Researcher: A lone glutamate stands out on a helix in a largely nonpolar site of this target, a BFN domain-containing protein from Eggerthellaceae. The binder is a nanobody.

The target sequence is: MIPVTVQTLIVSAAPSPSIIVLQPVEEIVQEGKSRIIPIWVGVNEATQMGIALEKARFSRPMTHDLFLDALTNLDAQIDHVVINDVQGATFFARLTLRQHDRLIDLDARPSDALALAVRQKAPIYIEEDVLERASFPYVLRRTEPEASEAELSEFKKFLEGLAPEDFEG

The starting binder is: EVQLQESGGGLVQAGGSLRLSCAASGRTLRNYAMGWFRQAPGKEREFVAEIIWIIDATYYADSVKGRFTISRDNAKNTVYLQMNSLKPEDTAVYYCAASGYDGGIKIYWGQGTQVTVSS

In silico complex, binder last:
């Protein structure tokens, strides 16, 4: 399993699909080269991911927040998410819960699994064969003043959660 | 914040061609879906074409497939709409749009450019 993070979210203003863009964690800290994994989602799923990325709190309860509250009240938490298969343009996810010493695997839409993982800061992985089959080669180029504050904040938070040895080159 | 400026509209005869441009300023477009929409008098704004900048993926409305081509120029931070085999029903105001995550889910619109196709 390869660790990945949500690099960005592209929300289409058209009937076209929106995209959750994943990136291997190890490749974020390497200048000049990266791979990305585009996960195609509908506009409603993209909206839920945007809410998760902003850590938005609402006057009305969100289904994902209710789901996480239910897990907590059952002494459970998200252990990790894996993007474990791709068939055509359709990706599949496994959501693994931990309840005491028990691991519980759930089949989940990638959009739900990723949004829940982002909300709870759970690790996200991709299977190596899925990464090889579905990634795009992409050269990362940062244009200094053009990175959004949200993208920088999320990137910094992710880096702060890694052990120091994760950055040795 | 993204600012969009369209250009290239005008009057053209049926069967003719026209190229629209949309220059963006303020931010790079890598995290955006860029597109063209159009609105004819008395009708709702409709989707024409879209490009997902980061992966260079393109999408078209059925009514323009095979006639219109959307493209981008990274160096100029610009999106183009090449319109060929124009028909009178293509007459509309064409709007450029940028959609994506920018401290929240945002959609930015240009001011529009008139395209008129005479028979």

Modeller: All the structures and binding effects we discuss are computed predictions, and none is a measurement. Each variant is compared with the parent, meaning the best design so far.

Researcher: What does S99->K/Y101->L do in the binder's CDR3?

Modeller: S99 hydrogen-bonds to the target backbone at V11 and A13. Y101 pairs its backbone with target L9 and lies against L9, G50, L53 and E54. The predicted loss is large. No reliable pose emerges, so crowding by lysine and loss of the aromatic ring are only possible explanations.

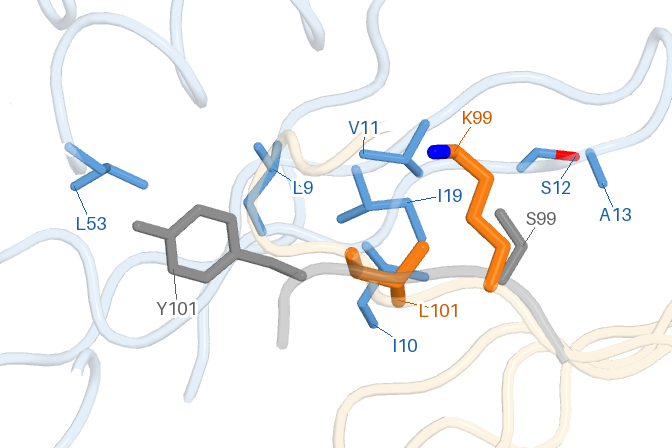
S99->K/Y101->L laid onto the parent's pose near target L9, V11, A13 and L53, with old side chains gray, new ones orange and target residues blue. Dashes in these pictures mark polar contacts in a single prediction; some don't hold up in repeat predictions, and the text doesn't count them.

Researcher: And T28->N/I107->V?

Modeller: T28 in CDR1 has no lasting contact, while I107 in CDR3 rests on target A13. Predicted binding is essentially unchanged, and the parent stays. Valine still reaches A13, which may be enough, although the pose shifts and binder S99 leaves target S12.

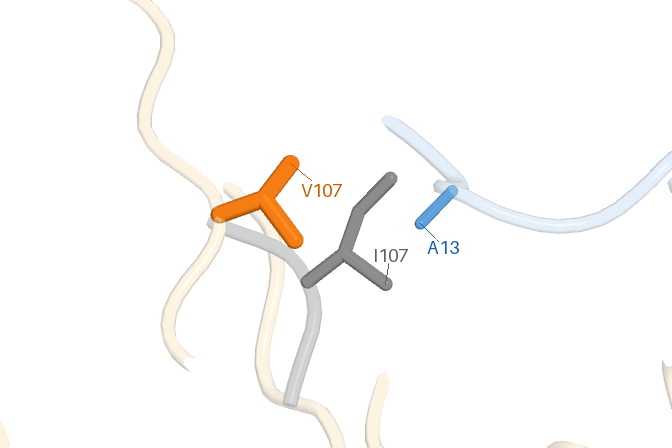
I107->V beside target A13.

Researcher: How about R27->S/Y101->D?

Modeller: R27 in CDR1 has no regular partner, whereas Y101 spans target L9 and the helix carrying E54. This variant is predicted to bind far more weakly. Its placement is uncertain, but aspartate would remove the ring and put a negative charge near E54, a plausible cost.

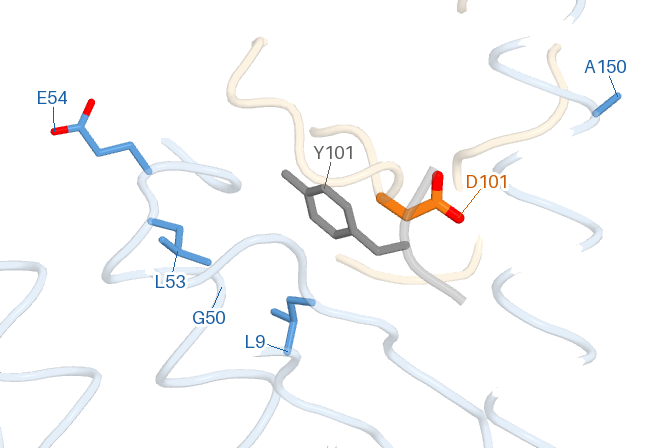
Y101->D with target L9, G50, L53 and E54.

Researcher: What happens with I55->F/Y101->W?

Modeller: I55 in CDR2 touches target I19, I36 and W40, and Y101 sits between strand and helix. There is a predicted gain, and this becomes the parent. In a shifted pose, F55 meets target I10, I19, V21, I36, F155 and L159. W101 gives up the backbone bond but covers target L9, T47, G50 and I51 and hydrogen-bonds to E54. Binder D56 also gains a salt bridge to target K156. The larger rings probably bury more nonpolar surface, though their contributions cannot be separated.

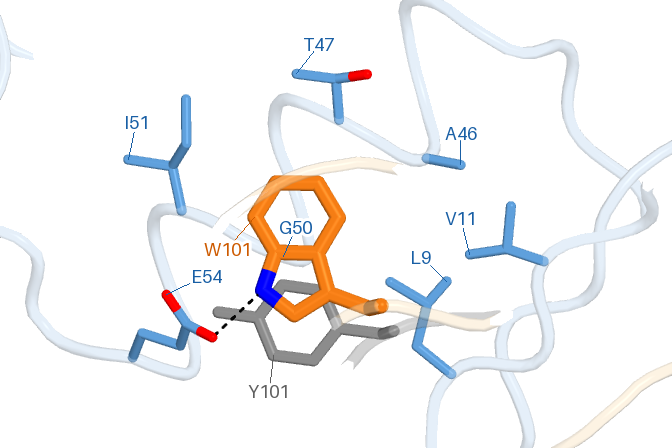
Y101->W near target L9, T47, G50, I51 and E54, with the old binder laid onto the new pose.

Researcher: From that parent, what about R30->Y/I107->D?

Modeller: R30 in CDR1 now leans on target L140, and I107 on A13. The predicted effect is strongly negative. There is no dependable pose to inspect, but a carboxylate against alanine's methyl group could shed water without gaining a polar partner. Losing the arginine may also matter.

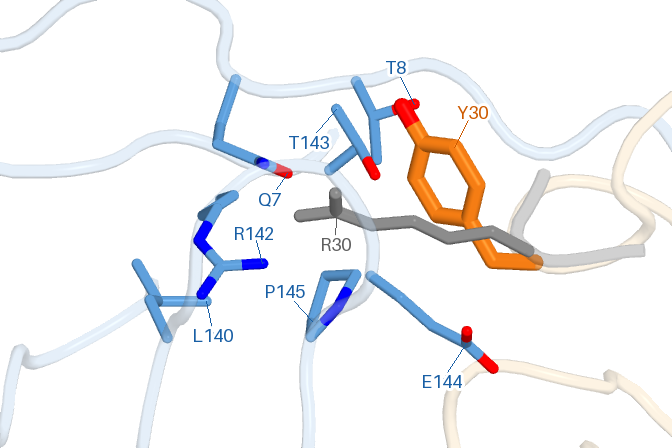
R30->Y with target Q7, T8 and L140.

Researcher: And F55->W/D56->K in CDR2?

Modeller: F55 occupies the target's nonpolar patch around I19 and V21, and D56 pairs with target K156. This is expected to be a much weaker binder. The complex is too uncertain to read, though lysine could repel K156 and tryptophan may fit the patch poorly.

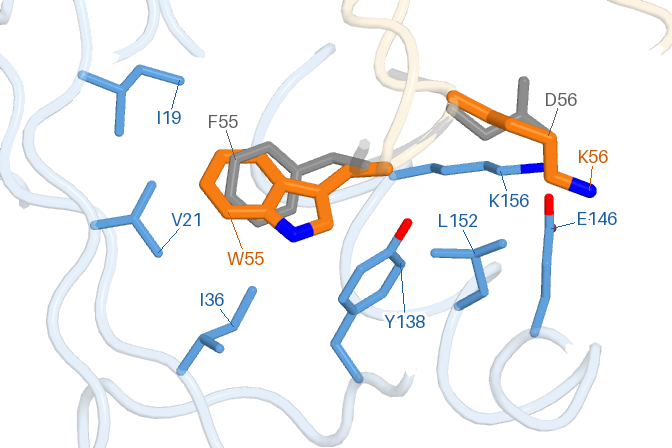
F55->W/D56->K laid onto the parent's pose near target I19, V21, I36 and K156.

Researcher: What does D56->H/S99->R give?

Modeller: D56 supplies that salt bridge, and S99 bonds to the backbone of target V11 and A13. The result is a predicted loss, with no trustworthy pose. Histidine removes the negative charge, and arginine, like lysine earlier, may be too long so close to the target loop.

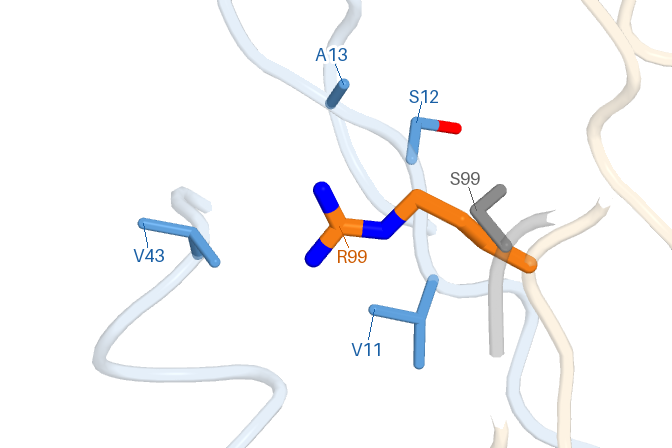
S99->R with target V11, S12, A13 and V43.

Researcher: What about I54->L/G100->I?

Modeller: Binder I54 in CDR2 contacts target I10, Y138 and L140, while G100 in CDR3 only grazes V11. The variant is predicted to bind more tightly, and both edits carry forward. L54 keeps I10 and Y138 and trades L140 for V21 and I36; I100 still only grazes V11. Binder R30 regains a hydrogen bond to target Y138, and F55 reaches F136, while contacts with target L159 and E160 drop away. Leucine's different branching may suit these strands, but neither edit is tested alone.

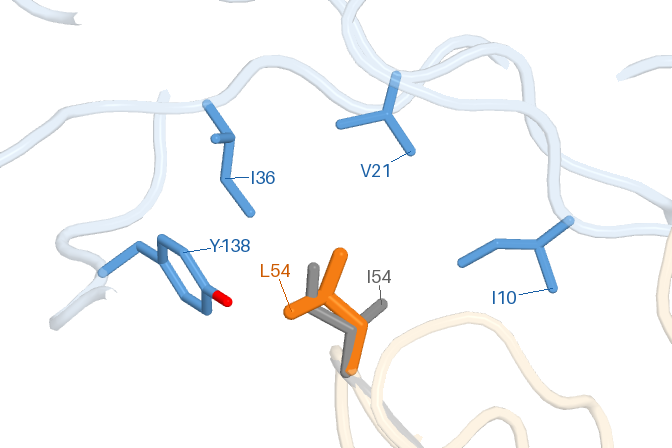
I54->L among target I10, V21, I36 and Y138, with the old binder laid onto the new pose.

Researcher: How does W101->N/Y108->R fare?

Modeller: W101 stretches from target L9 and V11 to the helix, bonding to E54. Y108, also in CDR3, makes no consistent contact. A large loss is predicted. N101 keeps only L9 and V11, and R108 finds no partner, so losing the helix is the likely cause.

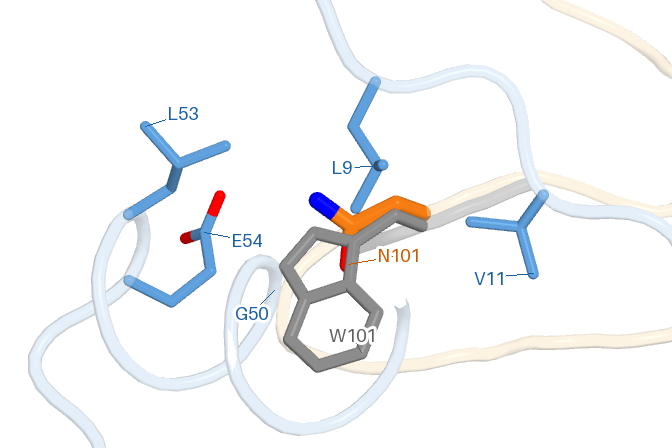
W101->N near target L9, V11, G50 and E54, with the old binder laid onto the new pose.

Researcher: And E50->D/F55->W?

Modeller: Binder E50 in CDR2 hydrogen-bonds to target S12 and S16, and F55 nestles among I10, I19, V21, I36, P38 and F136. Binding is predicted to be far weaker. The pose moves, D50 bonds only to S16, and W55 touches just I10, I36 and F155. Aspartate may be too short to bridge the serines, and tryptophan too bulky for the patch.

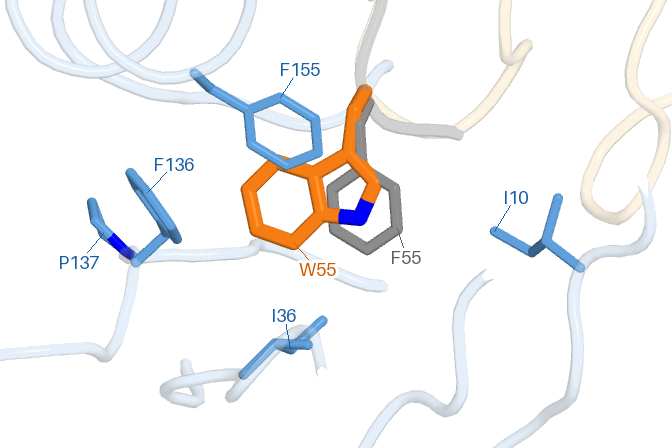
F55->W near target I10, I36, F136 and F155, with the old binder laid onto the new pose.

Researcher: What comes of W101->V/D102->N?

Modeller: W101 covers the target helix, and its neighbour D102 sits close to the like charge of target E54. The predicted effect is heavily negative. In an altered pose, V101 touches L9, V11, G50 and E54 but loses T47, I51 and the hydrogen bond, while N102 merely brushes E54. Any relief of repulsion apparently cannot repay the missing indole ring.

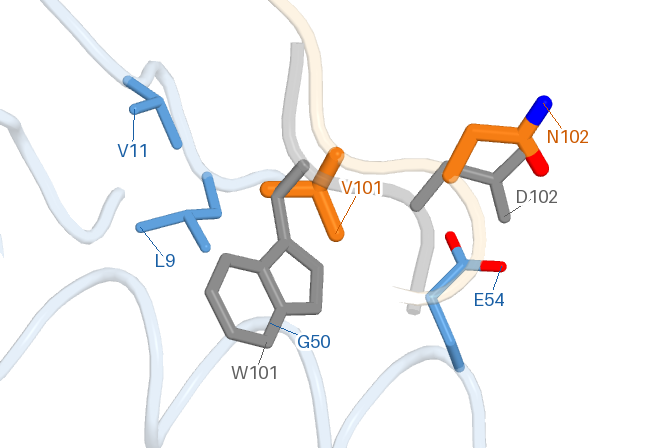
W101->V/D102->N near target L9, V11, G50 and E54, with the old binder laid onto the new pose.

Researcher: What about T28->V/N31->A in CDR1?

Modeller: T28 has no stable partner, while N31 rests on target T8 and hydrogen-bonds to it. This variant is expected to be a far weaker binder. No clear pose is available, but alanine's side chain cannot make that bond, which makes N31->A the likelier cause.

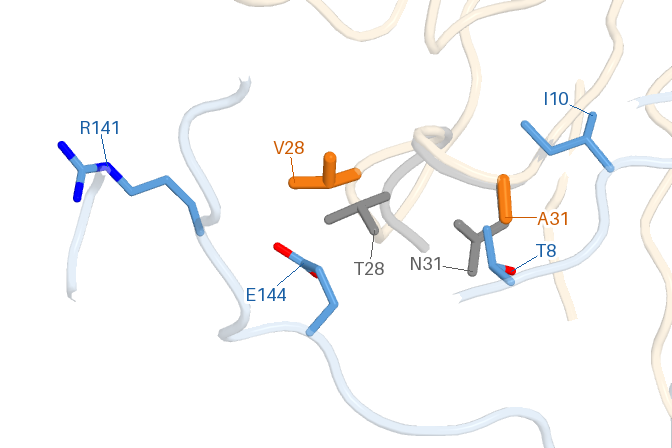
T28->V/N31->A laid onto the parent's pose near target T8, I10, R141 and E144.

Researcher: And R27->N/T28->S in the same loop?

Modeller: Neither old residue holds on to the target. Predicted binding stays about level, so the parent is retained. N27 remains free and S28 only skims target E144, suggesting that these positions contribute little.

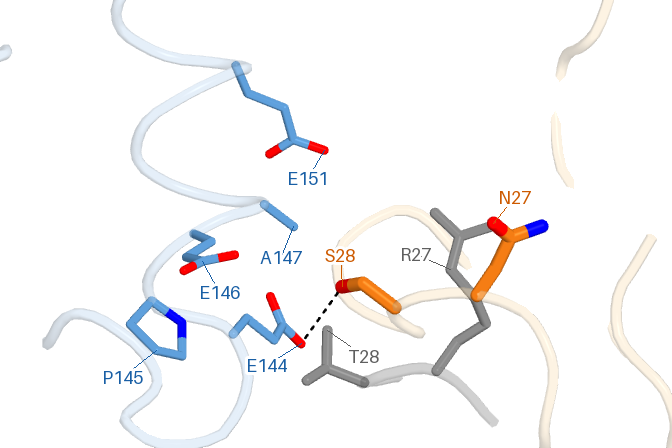
R27->N/T28->S with target E144, P145 and E146.

Researcher: What does A57->I/S99->A do?

Modeller: A57 in CDR2 has no persistent contact in this parent. S99 bonds to the backbone of target V11 and touches A13. The predicted effect is positive, making this the parent. I57 lightly touches target W40 and F136, and A99 loses the hydrogen bond but fits against V11, S12 and A13. Compact packing may matter more there than a hydroxyl, although either edit could supply the gain.

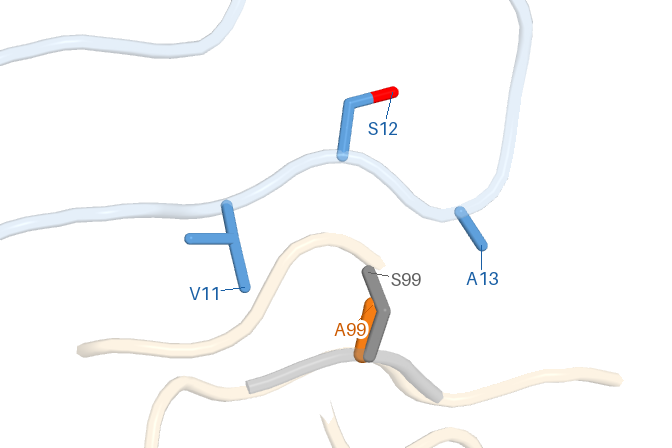
S99->A beside target V11, S12 and A13, with the old binder laid onto the new pose.

Researcher: How about A33->K/G103->A?

Modeller: A33 in CDR1 is just within reach of target I10, V11 and S12, and the backbone of G103 in CDR3 bonds to target E54. The variant is predicted to bind much more weakly. A103 keeps its bond, and K33 adds bonds to target S12 and the P17 backbone. However, the pose shifts, binder E50 loses its bond to S12, and framework F37 leaves target A13 and A14. Lysine seems to win its contacts by displacing more useful ones.

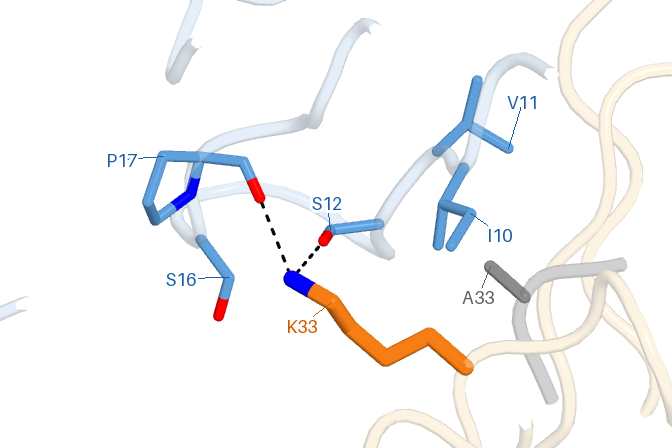
A33->K with target I10, S12, S16 and P17.

Researcher: And I52->N/Y59->H in CDR2?

Modeller: I52 lies against target I10 and I19. Y59 rests on S16 and P17 and hydrogen-bonds to W40. The pair brings a large predicted loss. N52 retains only I10, H59 only P17, and framework F37 and F47 both lose target A14. A polar amide probably suits the isoleucines poorly, and histidine lacks tyrosine's reach.

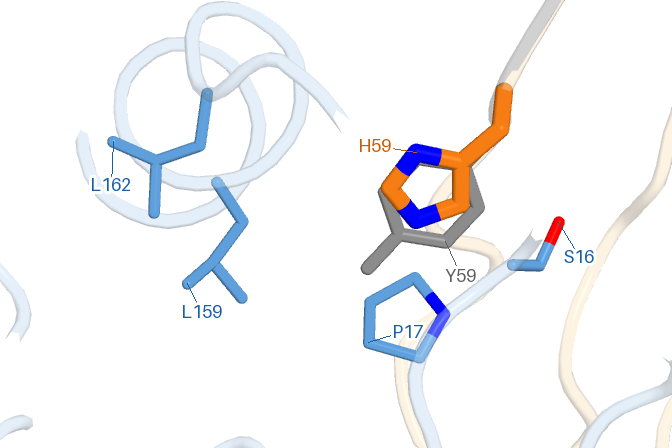
Y59->H near target S16 and P17, with the old binder laid onto the new pose.

Researcher: What happens with N31->F/Y59->V?

Modeller: N31 hydrogen-bonds to target T8, and Y59 to W40. Much weaker binding is predicted. F31 touches T8 without bonding, V59 scarcely reaches S16, and binder E50 loses its bond to S16. These positions appear to need polar groups, though the pair leaves each one's share unknown.

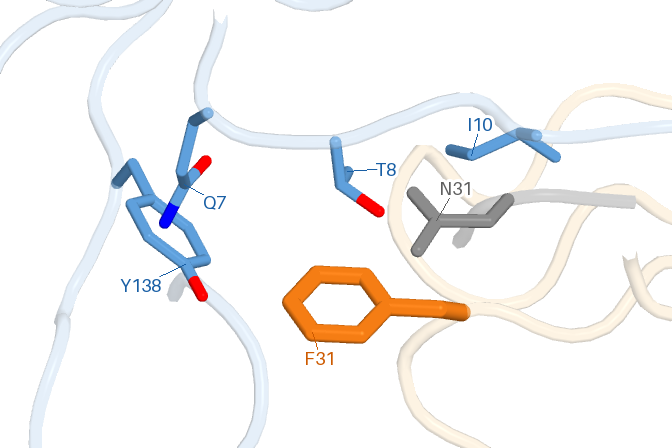
N31->F with target Q7, T8, I10 and Y138.

Researcher: Which design comes out best overall?

Modeller: The one carrying I54->L/I55->F/A57->I/S99->A/G100->I/Y101->W. It is predicted to bind far more tightly than the start, with moderate confidence in its modelled interface.

Its sequence is: EVQLQESGGGLVQAGGSLRLSCAASGRTLRNYAMGWFRQAPGKEREFVAEIIWLFDITYYADSVKGRFTISRDNAKNTVYLQMNSLKPEDTAVYYCAAAIWDGGIKIYWGQGTQVTVSS

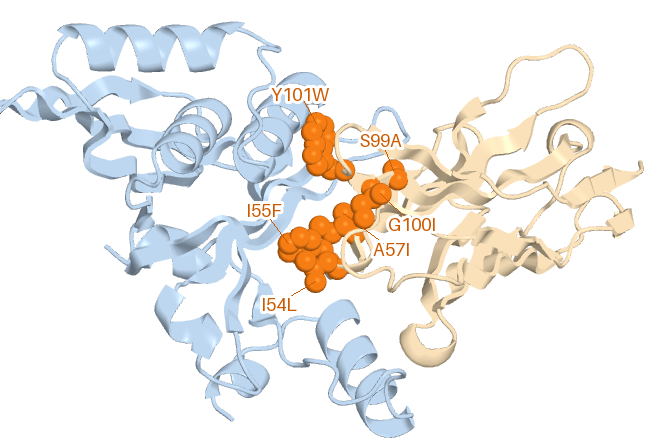
The whole final complex, with the target pale blue, the binder pale orange and side chains that differ from the start as orange spheres.

Researcher: So what does this target want from a binder?

Modeller: The predictions favor well-fitted nonpolar side chains on the target's strands, with binder I52, L54 and F55 covering the patch around I10, I19, V21 and I36. They favor tryptophan at binder 101, broad enough to span strand and helix while bonding to target E54. Against the target loop from V11 to P17, they favor small residues at binder 33 and 99, isoleucine or valine at 107, and undisturbed framework contacts from F37 and F47.

Around that packing, the favored design keeps hydrogen bonds from binder R30 to target Q7 and Y138, N31 to T8, E50 to S12 and S16, and Y59 to W40. Because the edits come in pairs, rules for single positions are inferences. With that caution, the predictions argue against long positive side chains at binder 33 or 99, an acid at 107, tryptophan at 55, smaller residues at 101, and replacements that remove the polar reach of 31, 50 or 59.